# Tuning a minibinder against a CPXCG motif protein

The target is a CPXCG motif-containing cysteine-rich protein from the Bacteroidota/Chlorobiota group.

Target sequence: MNEREICRVCGYISDIPIWDDFGDAIIDEDCSCCGVQWGVQDTSLEEIRRRRSIWLENGGGWVWPAIEPEDWDPTEQLVNIPKKFR

Starting binder: DFLSFLSERDRRRVERRAEKNPGAYSEFERETEGMSKEEVIELAKEKMEEIRKEEGYDRKLWNFYSFILKVLLSN

All structures and outcomes here are computed predictions, not experimental measurements.

## Step 1: R9K + R13H + K20P

In the binder's first helix, R9 hydrogen-bonds to the backbone of target D28, R13 forms a salt bridge with target E29, and K20 rests on target I16. Is R9K + R13H + K20P a predicted upgrade over the starting design, our first reference?

Result: No, it's a downgrade. K9 pairs with target D28, but H13 offers target E29 a hydrogen bond in place of the salt bridge, and P20 leaves the interface. The binder shifts, and its R17 and N21 lose target D15. Proline may distort the helix, though any of these swaps could contribute.

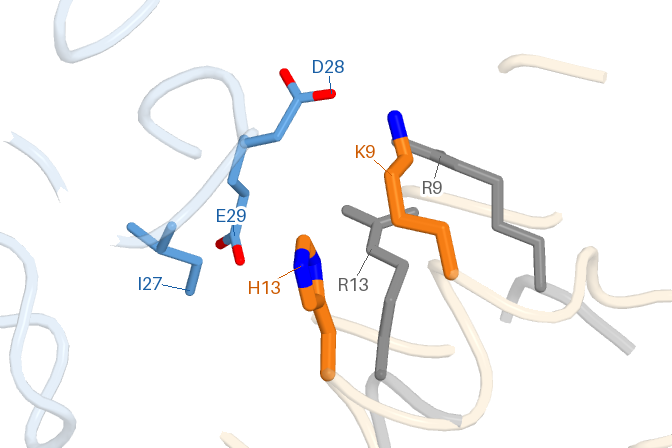
R13H and R9K beside target I27, D28 and E29, with old side chains gray, new ones orange and target residues blue. Dashes in these pictures mark polar contacts in a single prediction; the text goes by what most predictions agree on, which may be fewer bonds.

## Step 2: R16H + N21M

Binder R16 lies against target I16 and I27, while N21, in the following loop, hydrogen-bonds to target D15. Does R16H + N21M reduce predicted affinity?

Result: Yes, it reduces it. Both new residues only graze their partners. Histidine probably lacks the long, flexible stem that lets arginine cover the isoleucines, although N21M may share the cost.

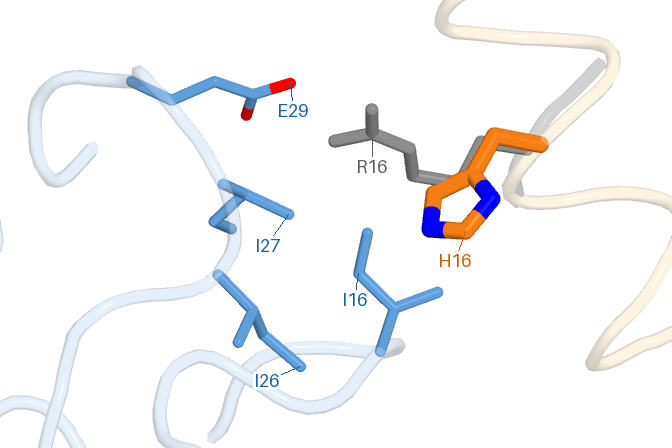
R16H near target I16, I26, I27 and E29.

## Step 3: W62Y + V71A

In the binder's fourth helix, W62 touches the target's own W62 and P69, while V71 has no lasting target contact. Would you expect W62Y + V71A to lose or gain affinity?

Result: It gains predicted affinity and becomes the reference. Y62 keeps target P69 and hydrogen-bonds to the backbone of target I67, so a ring tipped with a hydroxyl may suit this spot. Binder R13 also reaches the backbone of target D28, and binder F67 meets target E29. A71 stays off the interface, but an indirect contribution remains possible.

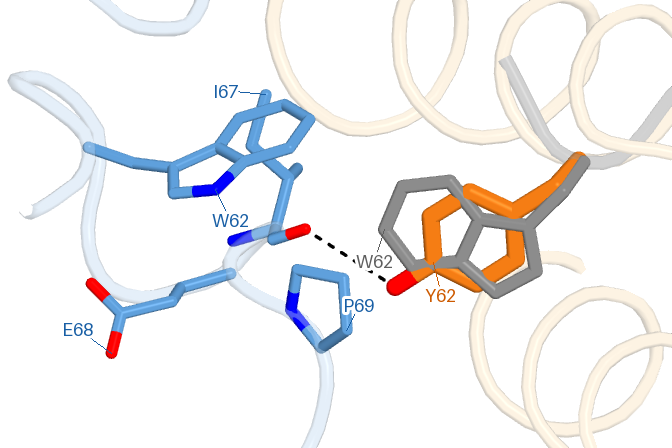
W62Y with target W62, I67, E68 and P69.

## Step 4: R17K + F64E + S74M

Binder R17 forms salt bridges with target D15 and E29 and leans on target I16. Binder F64 covers target D15, and S74 brushes target W64. True or false: R17K + F64E + S74M strengthens predicted binding.

Result: False; it gets much weaker, and no reliable bound arrangement emerges. Lysine may be unable to span the acids as arginine's broad head does, and E64 would put negative charge beside target D15.

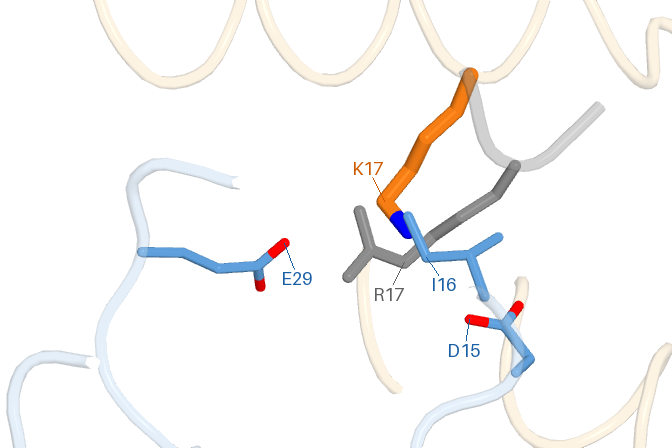
R17K near target D15, I16 and E29.

## Step 5: R13K + F67L + K70R

Binder R13 engages target D28 and E29, and binder F67 also touches that E29. Binder K70 hydrogen-bonds to target S32 and lies on target W64. Is R13K + F67L + K70R a predicted upgrade?

Result: No, it's a large downgrade. K13 loses target D28 and moves its salt bridge to target D30, while L67 loses contact. R70 keeps its partners and adds target D30 and I67, so extra contacts alone are no guarantee. A weaker hold around target D28 and E29 is a plausible cause.

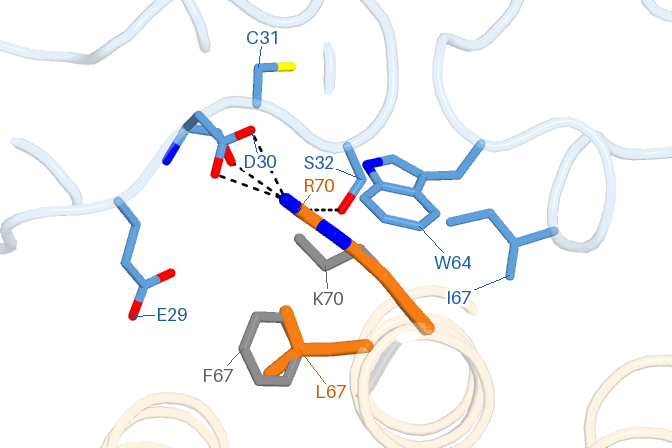
K70R and F67L with target E29, D30, S32, W64 and I67.

## Step 6: K20Y + I51V

Binder K20 rests on target I16, and I51, in the third helix, makes no sustained target contact. Does K20Y + I51V reduce predicted affinity?

Result: No, it raises it, and this becomes the reference. Y20 covers both target I16 and P17, a nonpolar patch that probably suits a flat ring better than lysine. Binder K70 also picks up target I67. V51 remains away from the target, and its share is unknown.

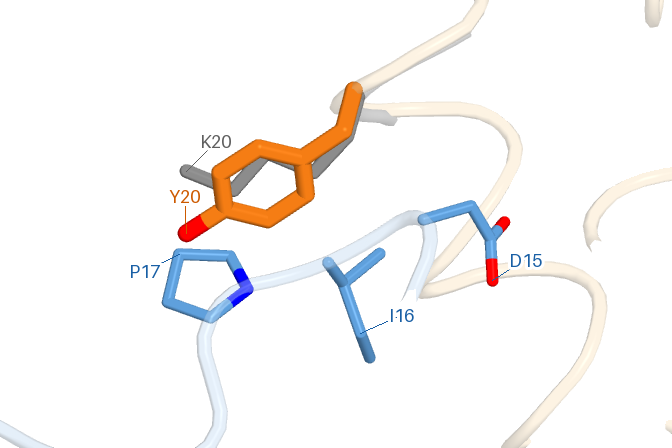
K20Y beside target D15, I16 and P17.

## Step 7: R16L + R17I

Binder R16 covers target I16 and I27, while R17 touches that I16 and links target D15 and E29. Is R16L + R17I expected to lose or gain affinity?

Result: It loses a great deal of predicted affinity. L16 keeps only target I27. I17 touches both isoleucines but cannot form salt bridges, and those appearing elsewhere do not compensate. Nonpolar contact seems a poor substitute for positive charge between these acids.

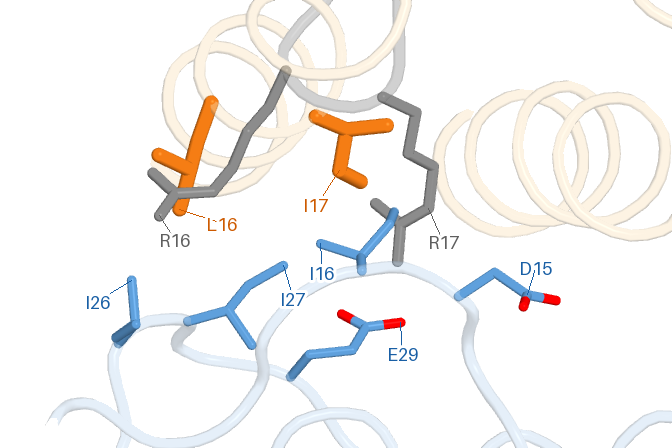
R17I and R16L with target D15, I16, I27 and E29.

## Step 8: R16Y + K60N

Binder R16 spans target I16 and I27. In the fourth helix, binder K60 forms a salt bridge with target E5 and runs past target I13 and D15. True or false: R16Y + K60N strengthens predicted binding.

Result: False; it gets far weaker. Y16 holds only target I16, and N60 makes hydrogen bonds to target E5 and the S14 backbone in place of the salt bridge. Both swaps remove positive charge facing an acidic surface, which likely matters.

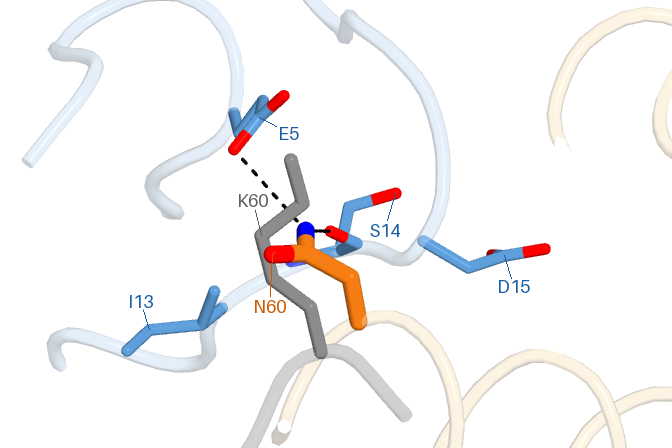
K60N with target E5, I13, S14 and D15.

## Step 9: F64I + K70P

Binder F64 sits against target D15, while K70 bonds to target S32 and touches target W64 and I67. Is F64I + K70P a predicted upgrade?

Result: No, it's a steep downgrade. I64 still touches target D15, and P70 keeps the nonpolar contacts but loses target S32. Binder K60 also slips off target I13. Proline probably disrupts the fourth helix, though losing the ring at 64 may hurt too.

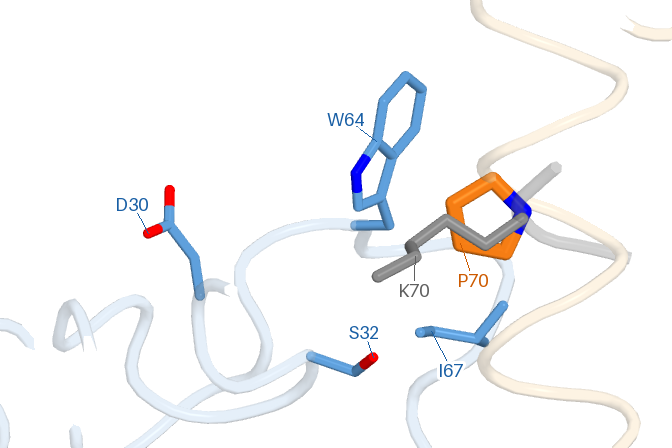
K70P near target D30, S32, W64 and I67.

## Step 10: R13Q + R17N

Binder R13 and R17 both form salt bridges with target E29, and they also reach target D28 and D15, respectively. Does R13Q + R17N reduce predicted affinity?

Result: Yes, sharply, and the binder finds no convincing placement. Amides can hydrogen-bond, but these shorter, neutral side chains probably cannot replace arginine among the acids.

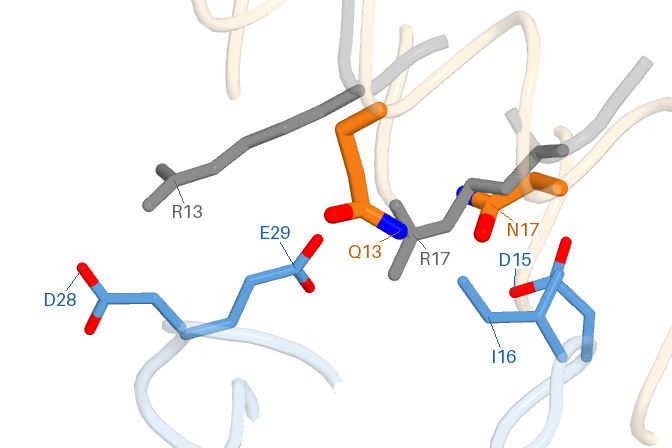
R13Q and R17N, laid onto the reference pose, with target D15, I16, D28 and E29.

## Step 11: Y57E + K60E + F64M

The binder's loop residue Y57 skims target P69, K60 pairs with target E5, and both K60 and F64 touch target D15. Would you expect Y57E + K60E + F64M to lose or gain affinity?

Result: It loses heavily in the prediction, leaving no trustworthy complex. E60 would face target E5 and D15 with like charge, so repulsion is a likely contributor, though the swaps cannot be separated.

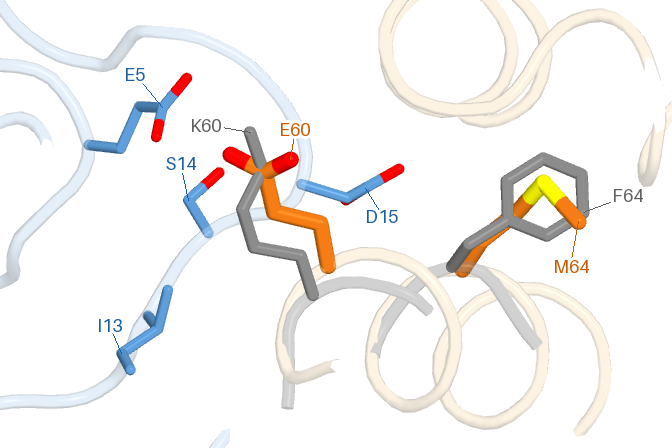
K60E and F64M, overlaid on the reference pose, with target E5, I13, S14 and D15.

## Step 12: S7D + M35L + R59V

Binder S7 and M35 lie in loops without steady target partners. R59, in the fourth helix, touches target I13 and forms a salt bridge with target E76. True or false: S7D + M35L + R59V strengthens predicted binding.

Result: True, it improves, and this becomes the reference. V59 keeps target I13 while giving up the salt bridge, so a compact nonpolar group seems sufficient here. Binder R52 regains a hydrogen bond to the backbone of target E70. D7 and L35 stay off the target, and the contacts do not clearly explain the gain.

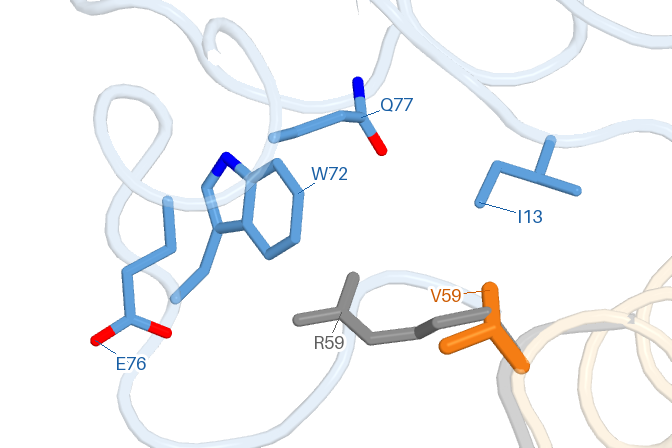
R59V with target I13, W72, E76 and Q77.

## Step 13: N21F + Y65F

Binder N21 hydrogen-bonds to target D15, while Y65 has no regular target contact. Is N21F + Y65F a predicted upgrade?

Result: No, it's a sideways move, and the reference stays. F21 lies against target D15 as binder F64 loses that contact, and F65 remains uninvolved. The hydrogen bond from position 21 appears replaceable.

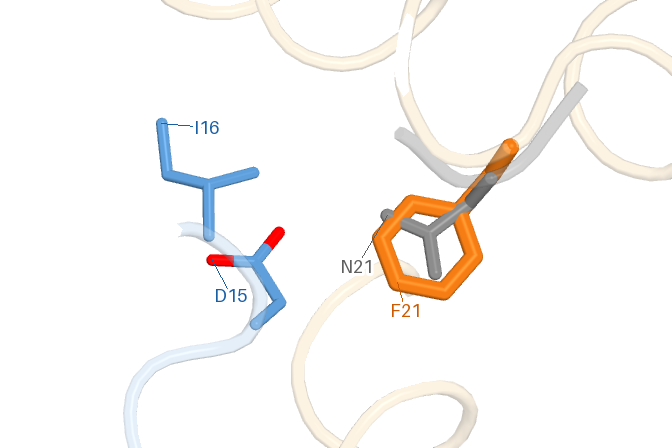
N21F beside target D15 and I16.

## Step 14: N21F + E49K

The reference still has N21 bonded to target D15, and its E49, in the third helix, has no stable target partner. Does N21F + E49K reduce predicted affinity?

Result: No, it leaves it about as is. F21 again takes over from binder F64 at target D15. K49 finds no partner, suggesting that added positive charge does little without an acid in reach.

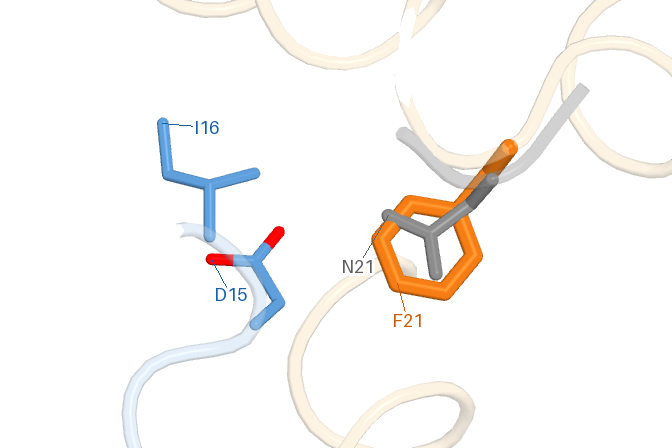
N21F with target D15 and I16.

## Step 15: E42K + S66A

Binder E42, in the third helix, is off the interface, while S66, in the fourth, touches target I67. Is E42K + S66A expected to lose or gain affinity?

Result: Neither gain nor loss is predicted. A66 keeps target I67, so the serine hydroxyl seems unnecessary. K42 does not engage the target.

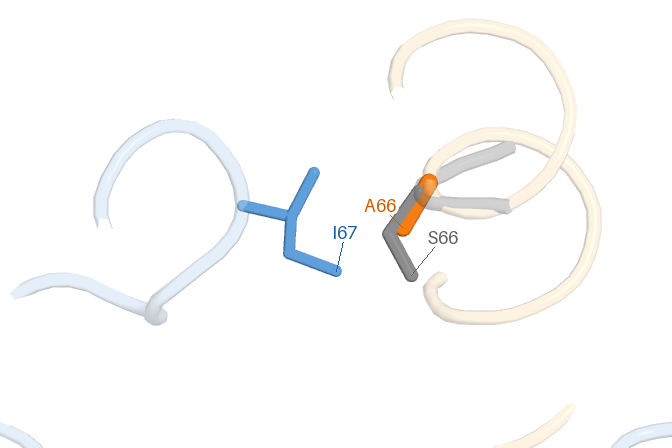
S66A against target I67.

## Step 16: N21F + S26E

Binder N21 bonds to target D15, and S26, in the second helix, makes no persistent target contact. True or false: N21F + S26E strengthens predicted binding.

Result: False; it is essentially unchanged. E26 has no target partner, and F21 settles on target D15. Binder S74 gains target W64 while binder K60 loses target I13, so small gains and losses may cancel.

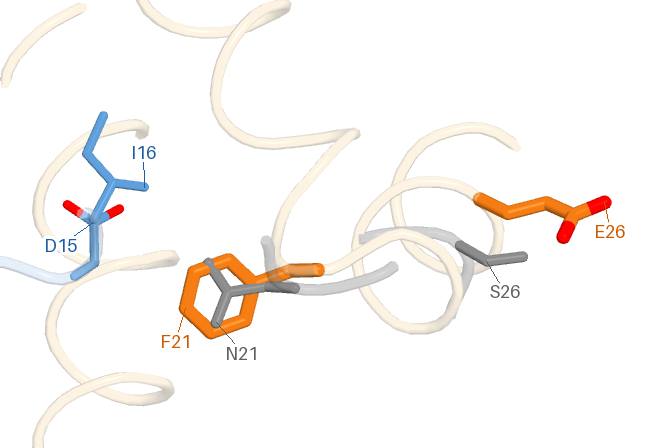
N21F and S26E, shown with target D15 and I16.

## Step 17: T32S + S66A

Binder T32, in the second helix, lies outside the interface, and S66 meets target I67. Is T32S + S66A a predicted upgrade?

Result: No, it's a sideways move. Binder S32 stays clear of the target, and A66 preserves its contact. Binder K70 lets go of target I67 at no evident cost, suggesting that this contact is secondary.

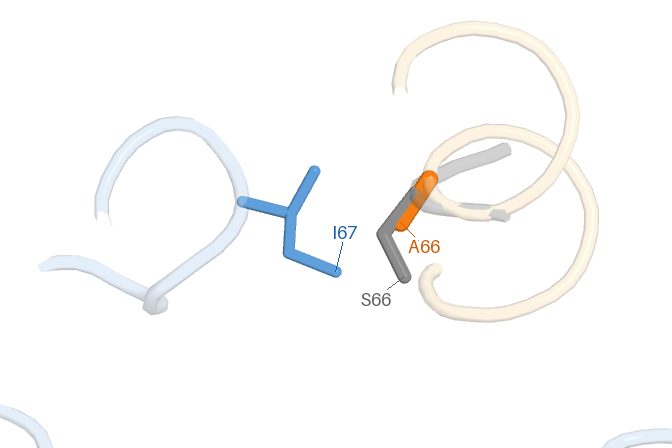
S66A next to target I67.

## Step 18: R17E + R52Q + F64Y

Binder R17 links target D15 and E29, and F64 touches that D15. In the third helix, binder R52 lies on target P69 and bonds to the target E70 backbone. Does R17E + R52Q + F64Y reduce predicted affinity?

Result: Yes, severely, with no dependable binding pose. E17 would put an acid between acids, a likely source of repulsion. The separate effects of Q52 and Y64 are unknown.

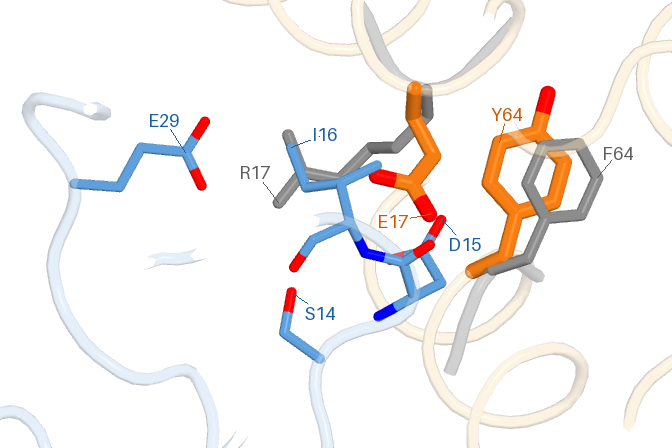
R17E and F64Y, placed on the reference pose, with target S14, D15, I16 and E29.

## What this target wants from a binder

The best design comes from step 12 and carries S7D + K20Y + M35L + I51V + R59V + W62Y + V71A. It is predicted to bind far better than the start, with a confidently modelled interface.

Final binder: DFLSFLDERDRRRVERRAEYNPGAYSEFERETEGLSKEEVIELAKEKMEEVRKEEGYDVKLYNFYSFILKALLSN

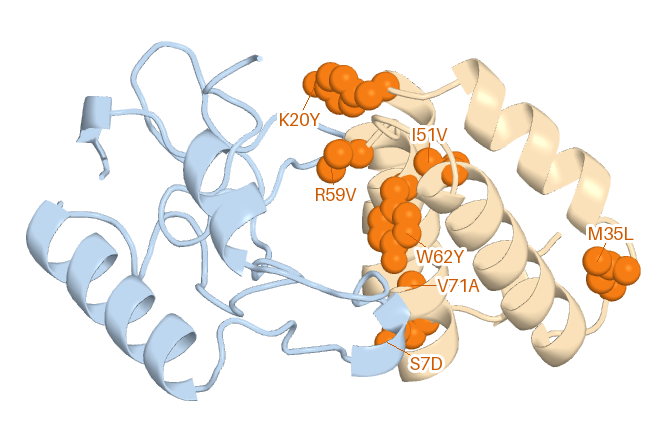
The final complex, with the target pale blue, the binder pale orange and side chains that differ from the start as orange spheres.

The predictions favor long, positive side chains placed at the target's acids: binder R17 between target D15 and E29, R13 at target D28 and E29, and K60 at target E5. They also favor keeping binder R16 across target I16 and I27, F64 by target D15, and K70 at target S32 and W64. Every variant altering these positions fares worse, though always with several swaps at once.

At the nonpolar patches, the favored designs have binder Y20 over target I16 and P17, V59 on target I13, and Y62 against target P69 with a bond to the I67 backbone. Binder M48, L69 and a small serine or alanine at 66 surround target I67. Binder R52 holds target P69 and E70, and N63, never varied, holds target Y12 and I13. Binder position 21 accepts asparagine or phenylalanine.

The predictions argue against acids at binder positions 17, 60 and 64, proline in the contacting helices, and treating lysine as interchangeable with arginine at 13 or 17.